# Side-chain changes in an antibody Fv against T cell receptor beta variable 30

The target is T cell receptor beta variable 30 from Polypteridae: MLLLLLCVWTVIRFSGSASPKIFQNPLFIAKFPGQPVELDCALDGTSNPNLYWYRQDASGMLELLLYSVVTGSVENNGYKNFTAERPEDLKFKLKIKSLLASHTAVYYCAWSKTQ

The starting Fv, each chain numbered sequentially, is: VH: DVQLQESGPSLVKPSQTLSLTCSVTGDSIGSRRWSWIRKFPGNRLEYMGYVFFTGITSYNPSLKSRISITRDTSKNQYYLDLNSVTTEDTATYYCANLNRDYWGQGTLVTVSA VL: DIVLTQSPATLSVTPGNSVSLSCRASQSADVYLHWYQQKSHESPRLLIKADTERASGIPSRFSGSGSGTDFTLSINSVETEDFGMYFCQQYYNGLATFGGGTKLEIK

In silico complex, binder last:
Amino acid sequence: MLLLLLCVWTVIRFSGSASPKIFQNPLFIAKFPGQPVELDCALDGTSNPNLYWYRQDASGMLELLLYSVVTGSVENNGYKNFTAERPEDLKFKLKIKSLLASHTAVYYCAWSKTQ
Amino acid sequence: DVQLQESGPSLVKPSQTLSLTCSVTGDSIGSRRWSWIRKFPGNRLEYMGYVFFTGITSYNPSLKSRISITRDTSKNQYYLDLNSVTTEDTATYYCANLNRDYWGQGTLVTVSA
Amino acid sequence: DIVLTQSPATLSVTPGNSVSLSCRASQSADVYLHWYQQKSHESPRLLIKADTERASGIPSRFSGSGSGTDFTLSINSVETEDFGMYFCQQYYNGLATFGGGTKLEIK
């Protein structure tokens, strides 16, 4: 049975002065195929952000998976094995229903200010 | 209820720029992805690209050097510019949001000398 | 990128009979497939979303099936209002791709 590795990096992204701190958890996870996976994102130092989950493949290309402009709302970019939840303003959870080898990647939580 | 309405010229000469406006009522363009899609005379649909609510755009590679999609959130409108048109750009043009199944009624644009 | 190939290009059917429309993706990208219907002089509308889920207001005679690269839209007991174009659609890297379409016409 193959062990699938999901590498998750905690990256502090800045977009200007007073940038919020981003926490992703877990930083690193390895699971077997077919298992569910949850990745947590939390922010500190902002309010009402747009929130995003990206995936970076081996080529280095960033791919937007899902985003949320408001608590309780999530837009999925068409991915069948990914869902997300925004239960609170500064928390955004990515879920993988059933892990596949193709899901091996680096996952980023990102944010932007609402206009 | 949400409505999308295309407006612009119905006839454009070759080598000119085709410019269309999508007016959106009943929803804000400041929160979603807004697309342009066209249907050719042979009933083939082509997704042209989108403008994201952040202002970020993405375009069909076949059009990338000729297409620009922009928005004006204060007017709740977004726009298509297609440069250097040929008769092969004759199509019915739709503004749309596929995730919400919002479609305009479509506007036929003919490219002819 | 993904190419969606629909077959047949044209399907002639007598009302009351059942049909199946095929859509095949050039690769599996772990994305949902959607089906759209476009009748004459109308804009497209969503018929089946997320491979198998009927959109709001769509009659139960329509069903979607398939996974991976092979997808089917089934219409049980075709009605005269069902004639028109049918398109499958997937996203790839944030851009939509449509199949070439199947024209459903009266036999």

All structures and binding changes described here are computational predictions, not experimental observations.

1. Heavy R33K/F52L/F53D replaces an arginine hydrogen-bonded to target N77 and two phenylalanines, F52 against target Y52, L64 and Y67, and F53 against target N50, Y67 and V69. Modelled in complex, the variant is seemingly a stronger binder and becomes the incumbent. K33 keeps the bond, L52 retains only Y67, and D53 makes little contact, while heavy R32 settles against target Y67, V69 and E75. Removing the rings may give that arginine room.

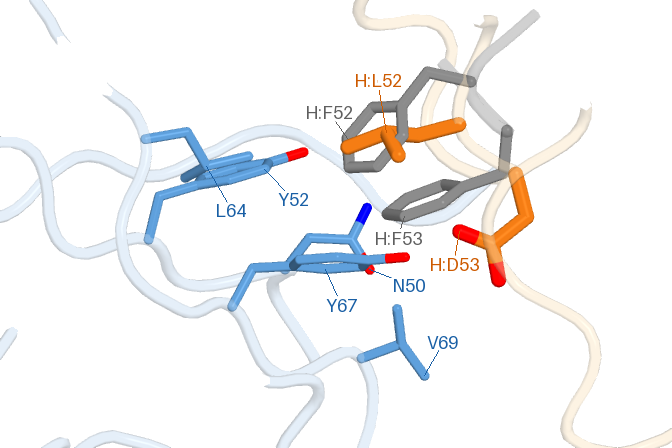
Heavy F52L/F53D near target N50, Y52, L64, Y67 and V69, with old side chains gray, new ones orange and target residues blue. These views use one predicted model apiece and draw its polar contacts as dashes; the discussion ignores those that don't recur across predictions.

2. Heavy L52F/T54V with light Y32V alters residues touching, respectively, target Y67, N50 and Y52, and K80. The predicted interface is far worse than the incumbent's. No reliable pose emerges, although valine's inability to reproduce T54's hydrogen bond to target Y52 may contribute.

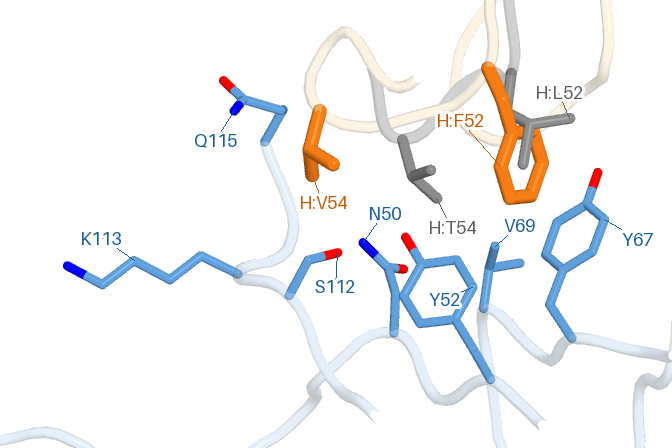
Heavy L52F/T54V laid onto the incumbent's pose, near target N50, Y52 and Y67.

3. Heavy I56Y/N99D accompanies light D30Y. I56 rests on target Y52, N99 grazes target E75, and D30 hydrogen-bonds to target H103 and the K80 backbone. The Fv ends up binding worse in the model. Y56 reaches target L62 and D99 bonds to target Y67, but Y30 loses H103 and the pose shifts, apparently costing more than is gained.

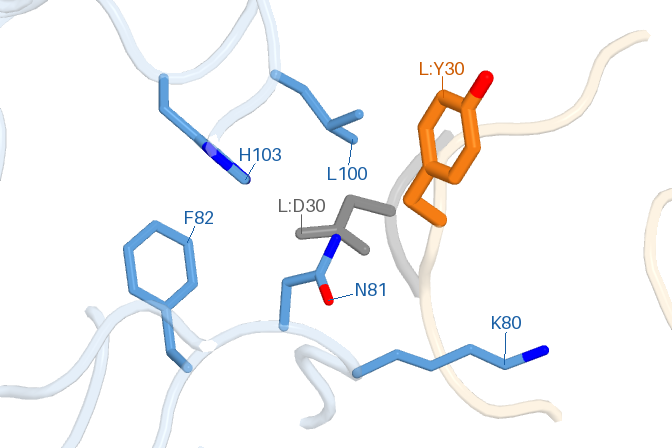
Light D30Y near target K80, N81, L100 and H103.

4. Heavy N99R with light Y92L/A96S changes the asparagine grazing target E75 and two residues without stable contacts. We would expect binding far stronger than the incumbent's, and all three changes carry forward. R99 joins heavy R32 in salt-bridging E75, while light D30, V31 and Y91 gain contacts with target N81, G78 and L64, respectively. Since L92 and S96 still lack stable contacts, the charge pair is a plausible cause, though it is not isolated.

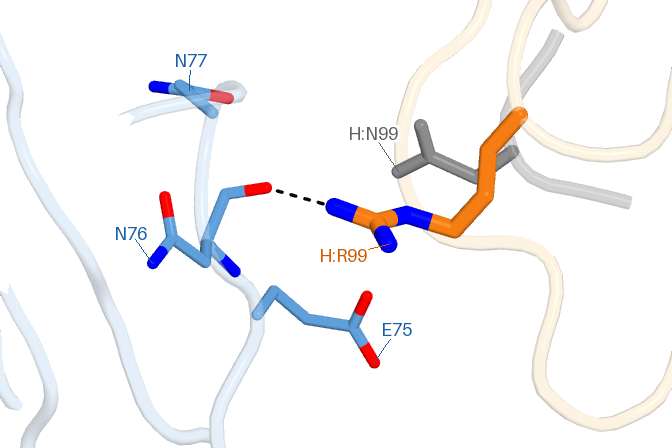
Heavy N99R near target E75, N76 and N77.

5. Heavy R32S accompanies light Y91W/G94L. R32 pairs with target E75, G94 skirts target E63, and Y91 hydrogen-bonds to target N77 and the L64 backbone while lying against Y79. This variant is predicted to bind far less tightly than the incumbent. L94 finds target M61, but S32 disengages and W91 only brushes the target, suggesting that the lost polar contacts matter.

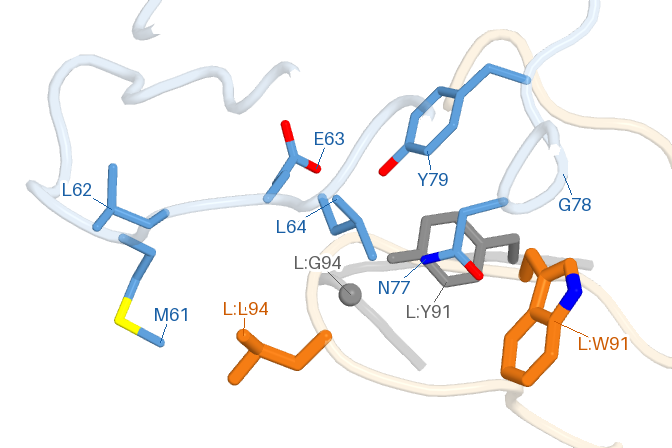
Light Y91W/G94L near target M61, E63, L64 and N77.

6. Heavy G30D/T54I with light Y91H replaces a glycine without stable contacts, the threonine bonded to target Y52 and the tyrosine bridging target L64 and N77. As modelled, it is seemingly a much weaker binder. I54 lies against target Y52 and Y67, H91 disengages, and light Y32 loses its backbone bond to target G78. Added packing probably cannot repay the missing hydrogen bonds.

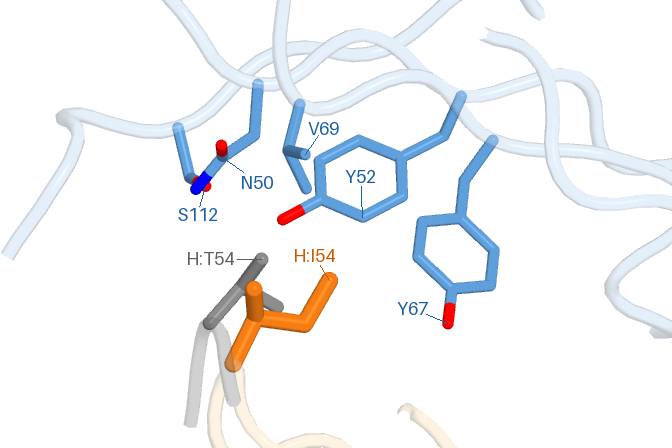
Heavy T54I near target N50, Y52 and Y67.

7. Heavy L52R with light Y32W/Y91Q alters contacts with target Y67, with G78 to K80, and with L64 and N77, respectively. The computed interface is likely far poorer than the incumbent's. R52 and W32 keep similar partners, but Q91 holds only N77, and heavy R32 loses its salt bridge. Losses on both chains may be responsible.

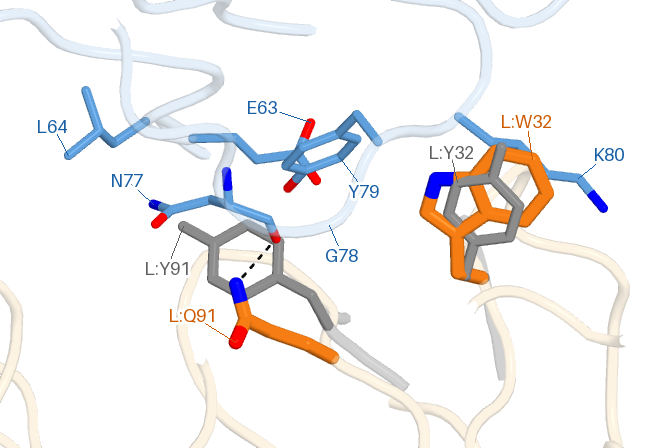
Light Y32W/Y91Q near target L64, N77, G78 and K80.

8. Heavy R32H with light D30S/Y91N replaces partners of target E75, H103 and N77, respectively. Predicted binding ends up far worse. The complex cannot be placed reliably, so contacts offer no explanation, though two charges and an aromatic ring disappear together.

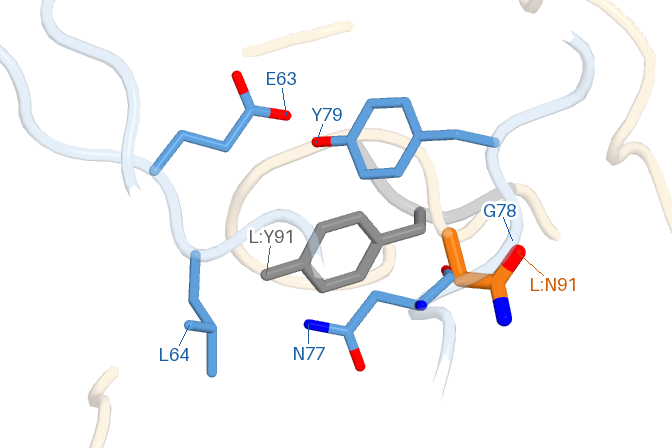
Light Y91N laid onto the incumbent's pose, near target L64, N77 and Y79.

9. Heavy K33D/T54D/R99N changes the residues bonded to target N77, Y52 and E75. In short, much worse binding is expected. The pose shifts, D54 bonds to target Y54, D33 and N99 make only glancing contact, and both salt bridges to E75 vanish. A more negative heavy chain probably suits that glutamate poorly.

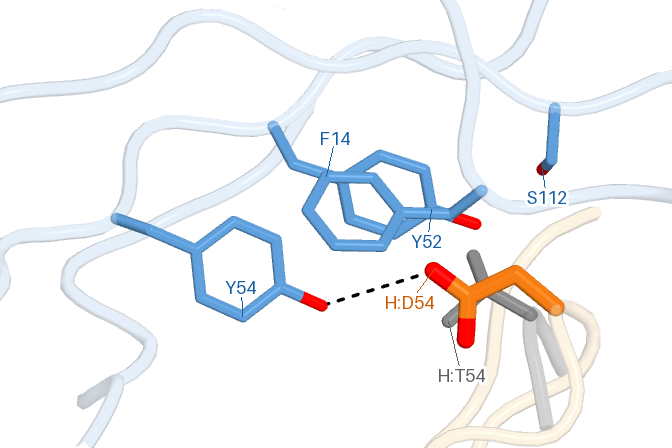
Heavy T54D near target F14, Y52, Y54 and S112, with the incumbent laid onto the new pose.

10. Heavy L52R/I56L with light Y91L alters residues on target Y67, Y52 and N77, respectively. We would expect binding far weaker than the incumbent's. R52 hydrogen-bonds to target Y67 and N77, L56 moves to target F14, and L91 lies along target N77 to Y79. Light position 91 and heavy T54 both lose their hydrogen bonds, which seemingly outweighs the gains.

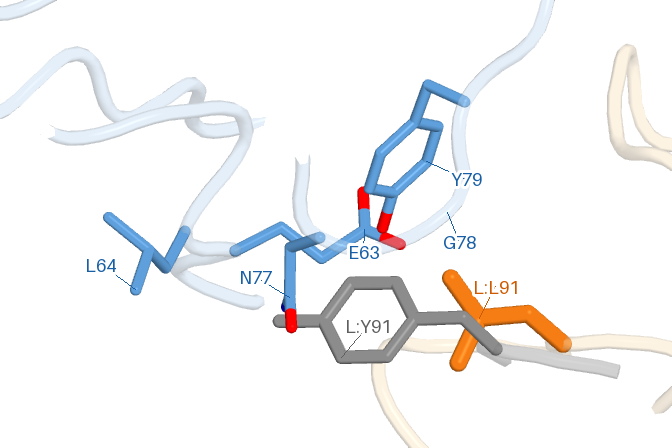
Light Y91L near target L64, N77, G78 and Y79.

11. Light A29L/D51E/G94F enlarges two residues that skim target Y79 and E63, and lengthens the aspartate salt-bridged to target K80. By prediction, the variant may well bind far less tightly. No dependable pose results, so crowding by the larger side chains remains conjecture.

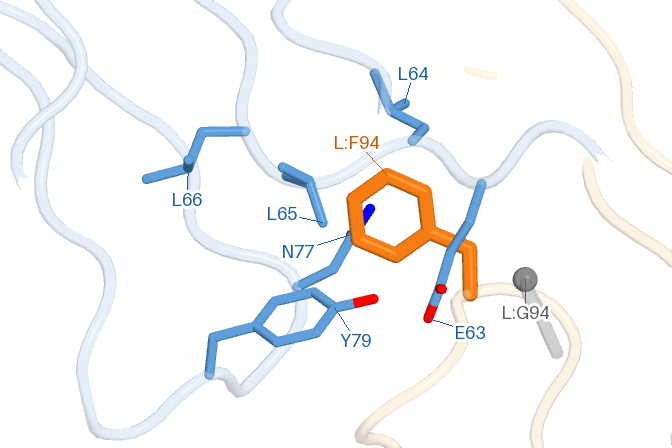
Light G94F laid onto the incumbent's pose, near target E63, L64 and Y79.

12. Heavy R99H with light A29I/D51W replaces salt-bridge partners of target E75 and K80, along with the alanine beside target Y79. The modelled variant appears a much weaker binder. Its placement is uncertain, but removing a charge pair from each chain is a plausible cause.

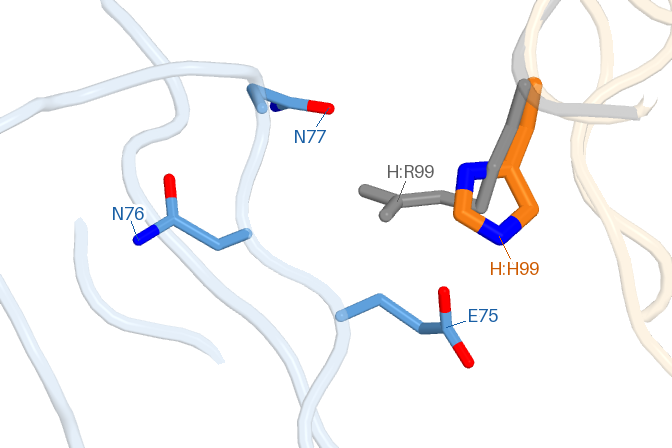
Heavy R99H laid onto the incumbent's pose, near target E75, N76 and N77.

13. Heavy R32I/Y50L with light A29I changes the other arginine on target E75 and two residues in marginal contact with target L64 and Y79. The predicted interface falls far below the incumbent's. No trustworthy pose is available, though isoleucine's inability to form a salt bridge may contribute.

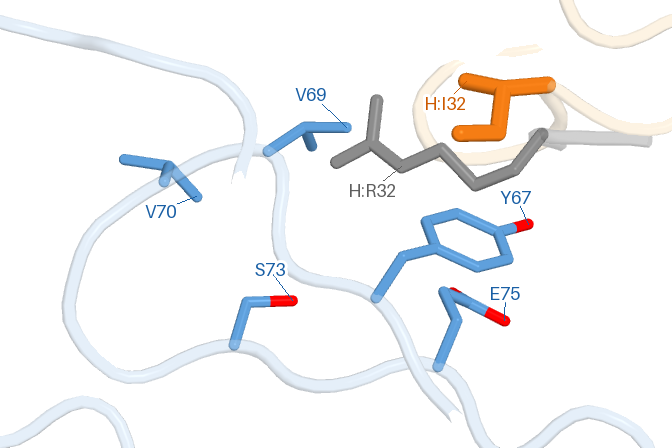
Heavy R32I near target Y67, V69, S73 and E75.

14. Light V31E/D51Q/Y91L replaces the valine against target G78 and Y79, the aspartate paired with target K80 and the tyrosine bonded to target L64 and N77. Computed binding ends up far worse. E31 sits near target E63, Q51 scarcely reaches K80, and L91 offers only packing. Charge repulsion probably compounds the loss of polar bonds.

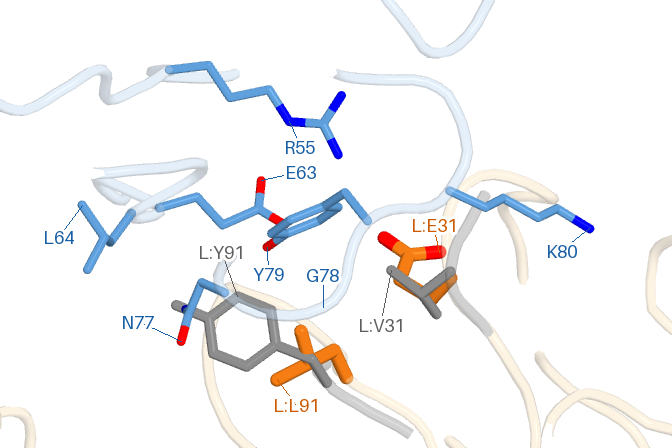
Light V31E/Y91L near target E63, N77, G78 and Y79.

15. Light D30W/V31D/Y91W alters three residues that together line target N77 to N81. The prediction, briefly, is much worse binding. With no settled pose, one can only suggest that two bulky rings and a relocated acid fit this loop badly.

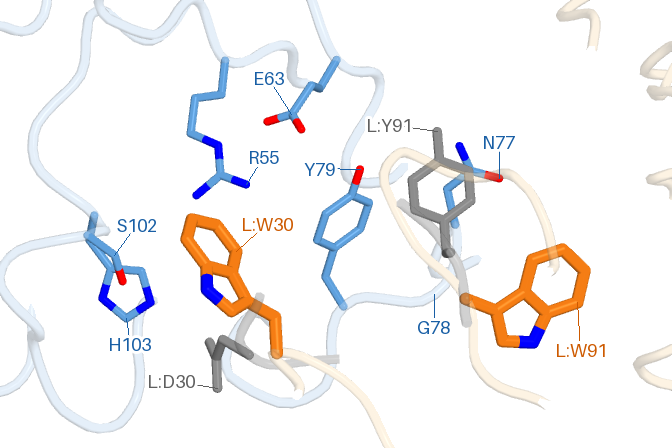
Light D30W/Y91W near target N77, G78, Y79 and H103.

16. Heavy T54E with light Y32P/Y91F replaces residues hydrogen-bonded to target Y52, to G78, and to L64 and N77. Expected binding is far weaker than the incumbent's. In a shifted pose, E54 and P32 disengage, while F91 merely rests on N77 and G78. Proline lacks a backbone NH and phenylalanine a hydroxyl, which may explain the light chain's lost bonds.

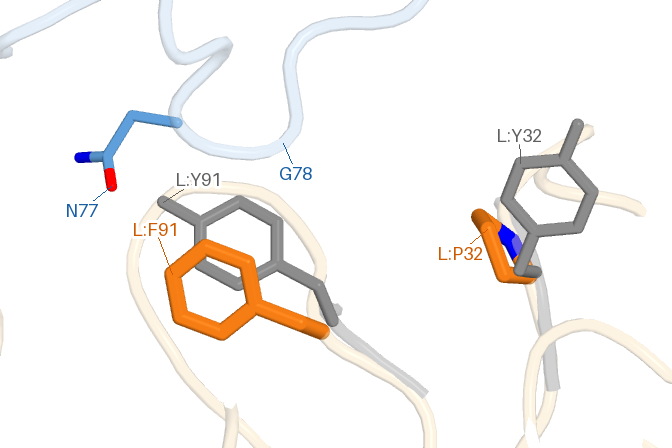
Light Y32P/Y91F near target N77 and G78, with the incumbent laid onto the new pose.

17. Heavy I56V with light D30T/Y91D changes partners of target Y52, of K80, N81 and H103, and of L64 and N77. The model suggests a far looser hold than the incumbent's. V56 keeps Y52, but the pose shifts and T30 and D91 hardly make contact. New backbone bonds from light N93 and G94 apparently cannot replace the grip of light residues 30 to 32.

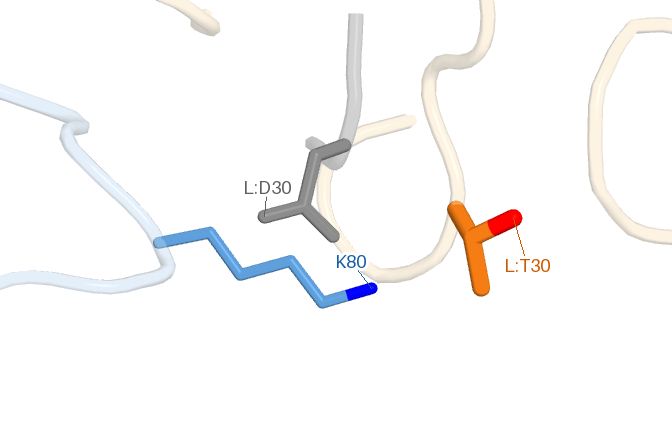
Light D30T near target K80, with the incumbent laid onto the new pose.

18. Heavy Y50H/L52F with light Y91F alters residues that, respectively, graze target L64, rest on Y67 and bridge L64 and N77. As modelled, this is seemingly a much weaker binder. The pose is unresolved; losing the Y91 hydroxyl fits earlier results, but the heavy changes may also contribute.

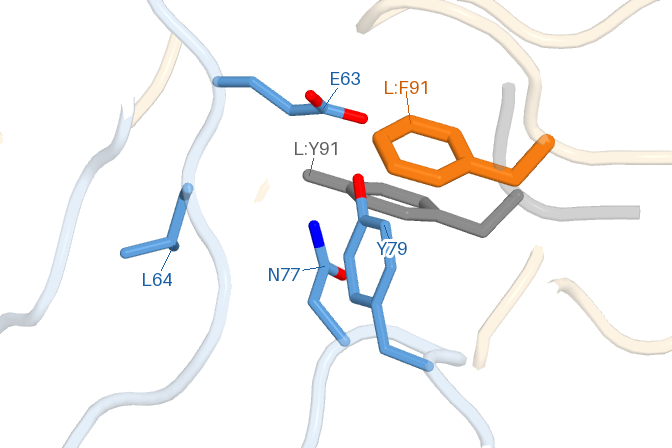
Light Y91F near target E63, L64, N77 and Y79.

The best design overall is variant 4, which carries heavy R33K/F52L/F53D/N99R and light Y92L/A96S. Its interface is confidently modelled, and it is predicted to bind far better than the starting Fv.

Its sequence is: VH: DVQLQESGPSLVKPSQTLSLTCSVTGDSIGSRKWSWIRKFPGNRLEYMGYVLDTGITSYNPSLKSRISITRDTSKNQYYLDLNSVTTEDTATYYCANLRRDYWGQGTLVTVSA VL: DIVLTQSPATLSVTPGNSVSLSCRASQSADVYLHWYQQKSHESPRLLIKADTERASGIPSRFSGSGSGTDFTLSINSVETEDFGMYFCQQYLNGLSTFGGGTKLEIK

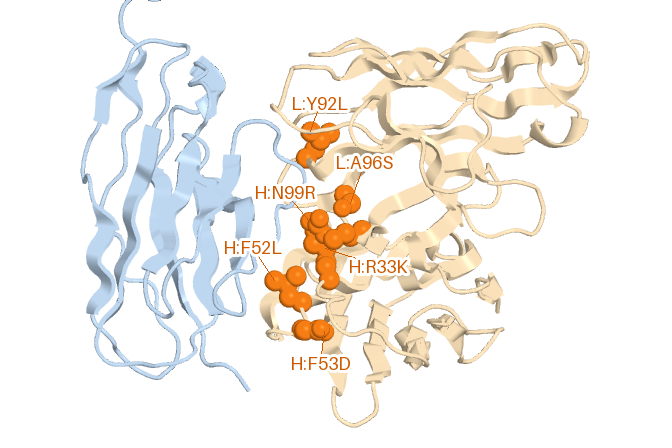
The final complex, with the target pale blue, the Fv pale orange and side chains that differ from the start as orange spheres.

Against this target, the predictions favor complementary charges: arginines at heavy 32 and 99 for target E75, and aspartate at light 51 for target K80. They also favor a light chain fitted closely to the target's N77 to N81 loop. Light D30 and Y32 supply backbone hydrogen bonds, D30 also bonds to target N81 and H103, V31 provides compact nonpolar packing, and Y91 offers both a ring and a hydroxyl. On the heavy chain, the preferred arrangement has K33 bonding to target N77, T54 bonding to target Y52, and aliphatic L52 and I56 against target Y67 and Y52.

The predictions disfavor removing the salt bridges, placing an acid at light 31 near target E63, and replacing light Y91 or heavy T54, even conservatively. Because every variant combines several changes, these preferences are inferred from recurring patterns rather than established for single residues.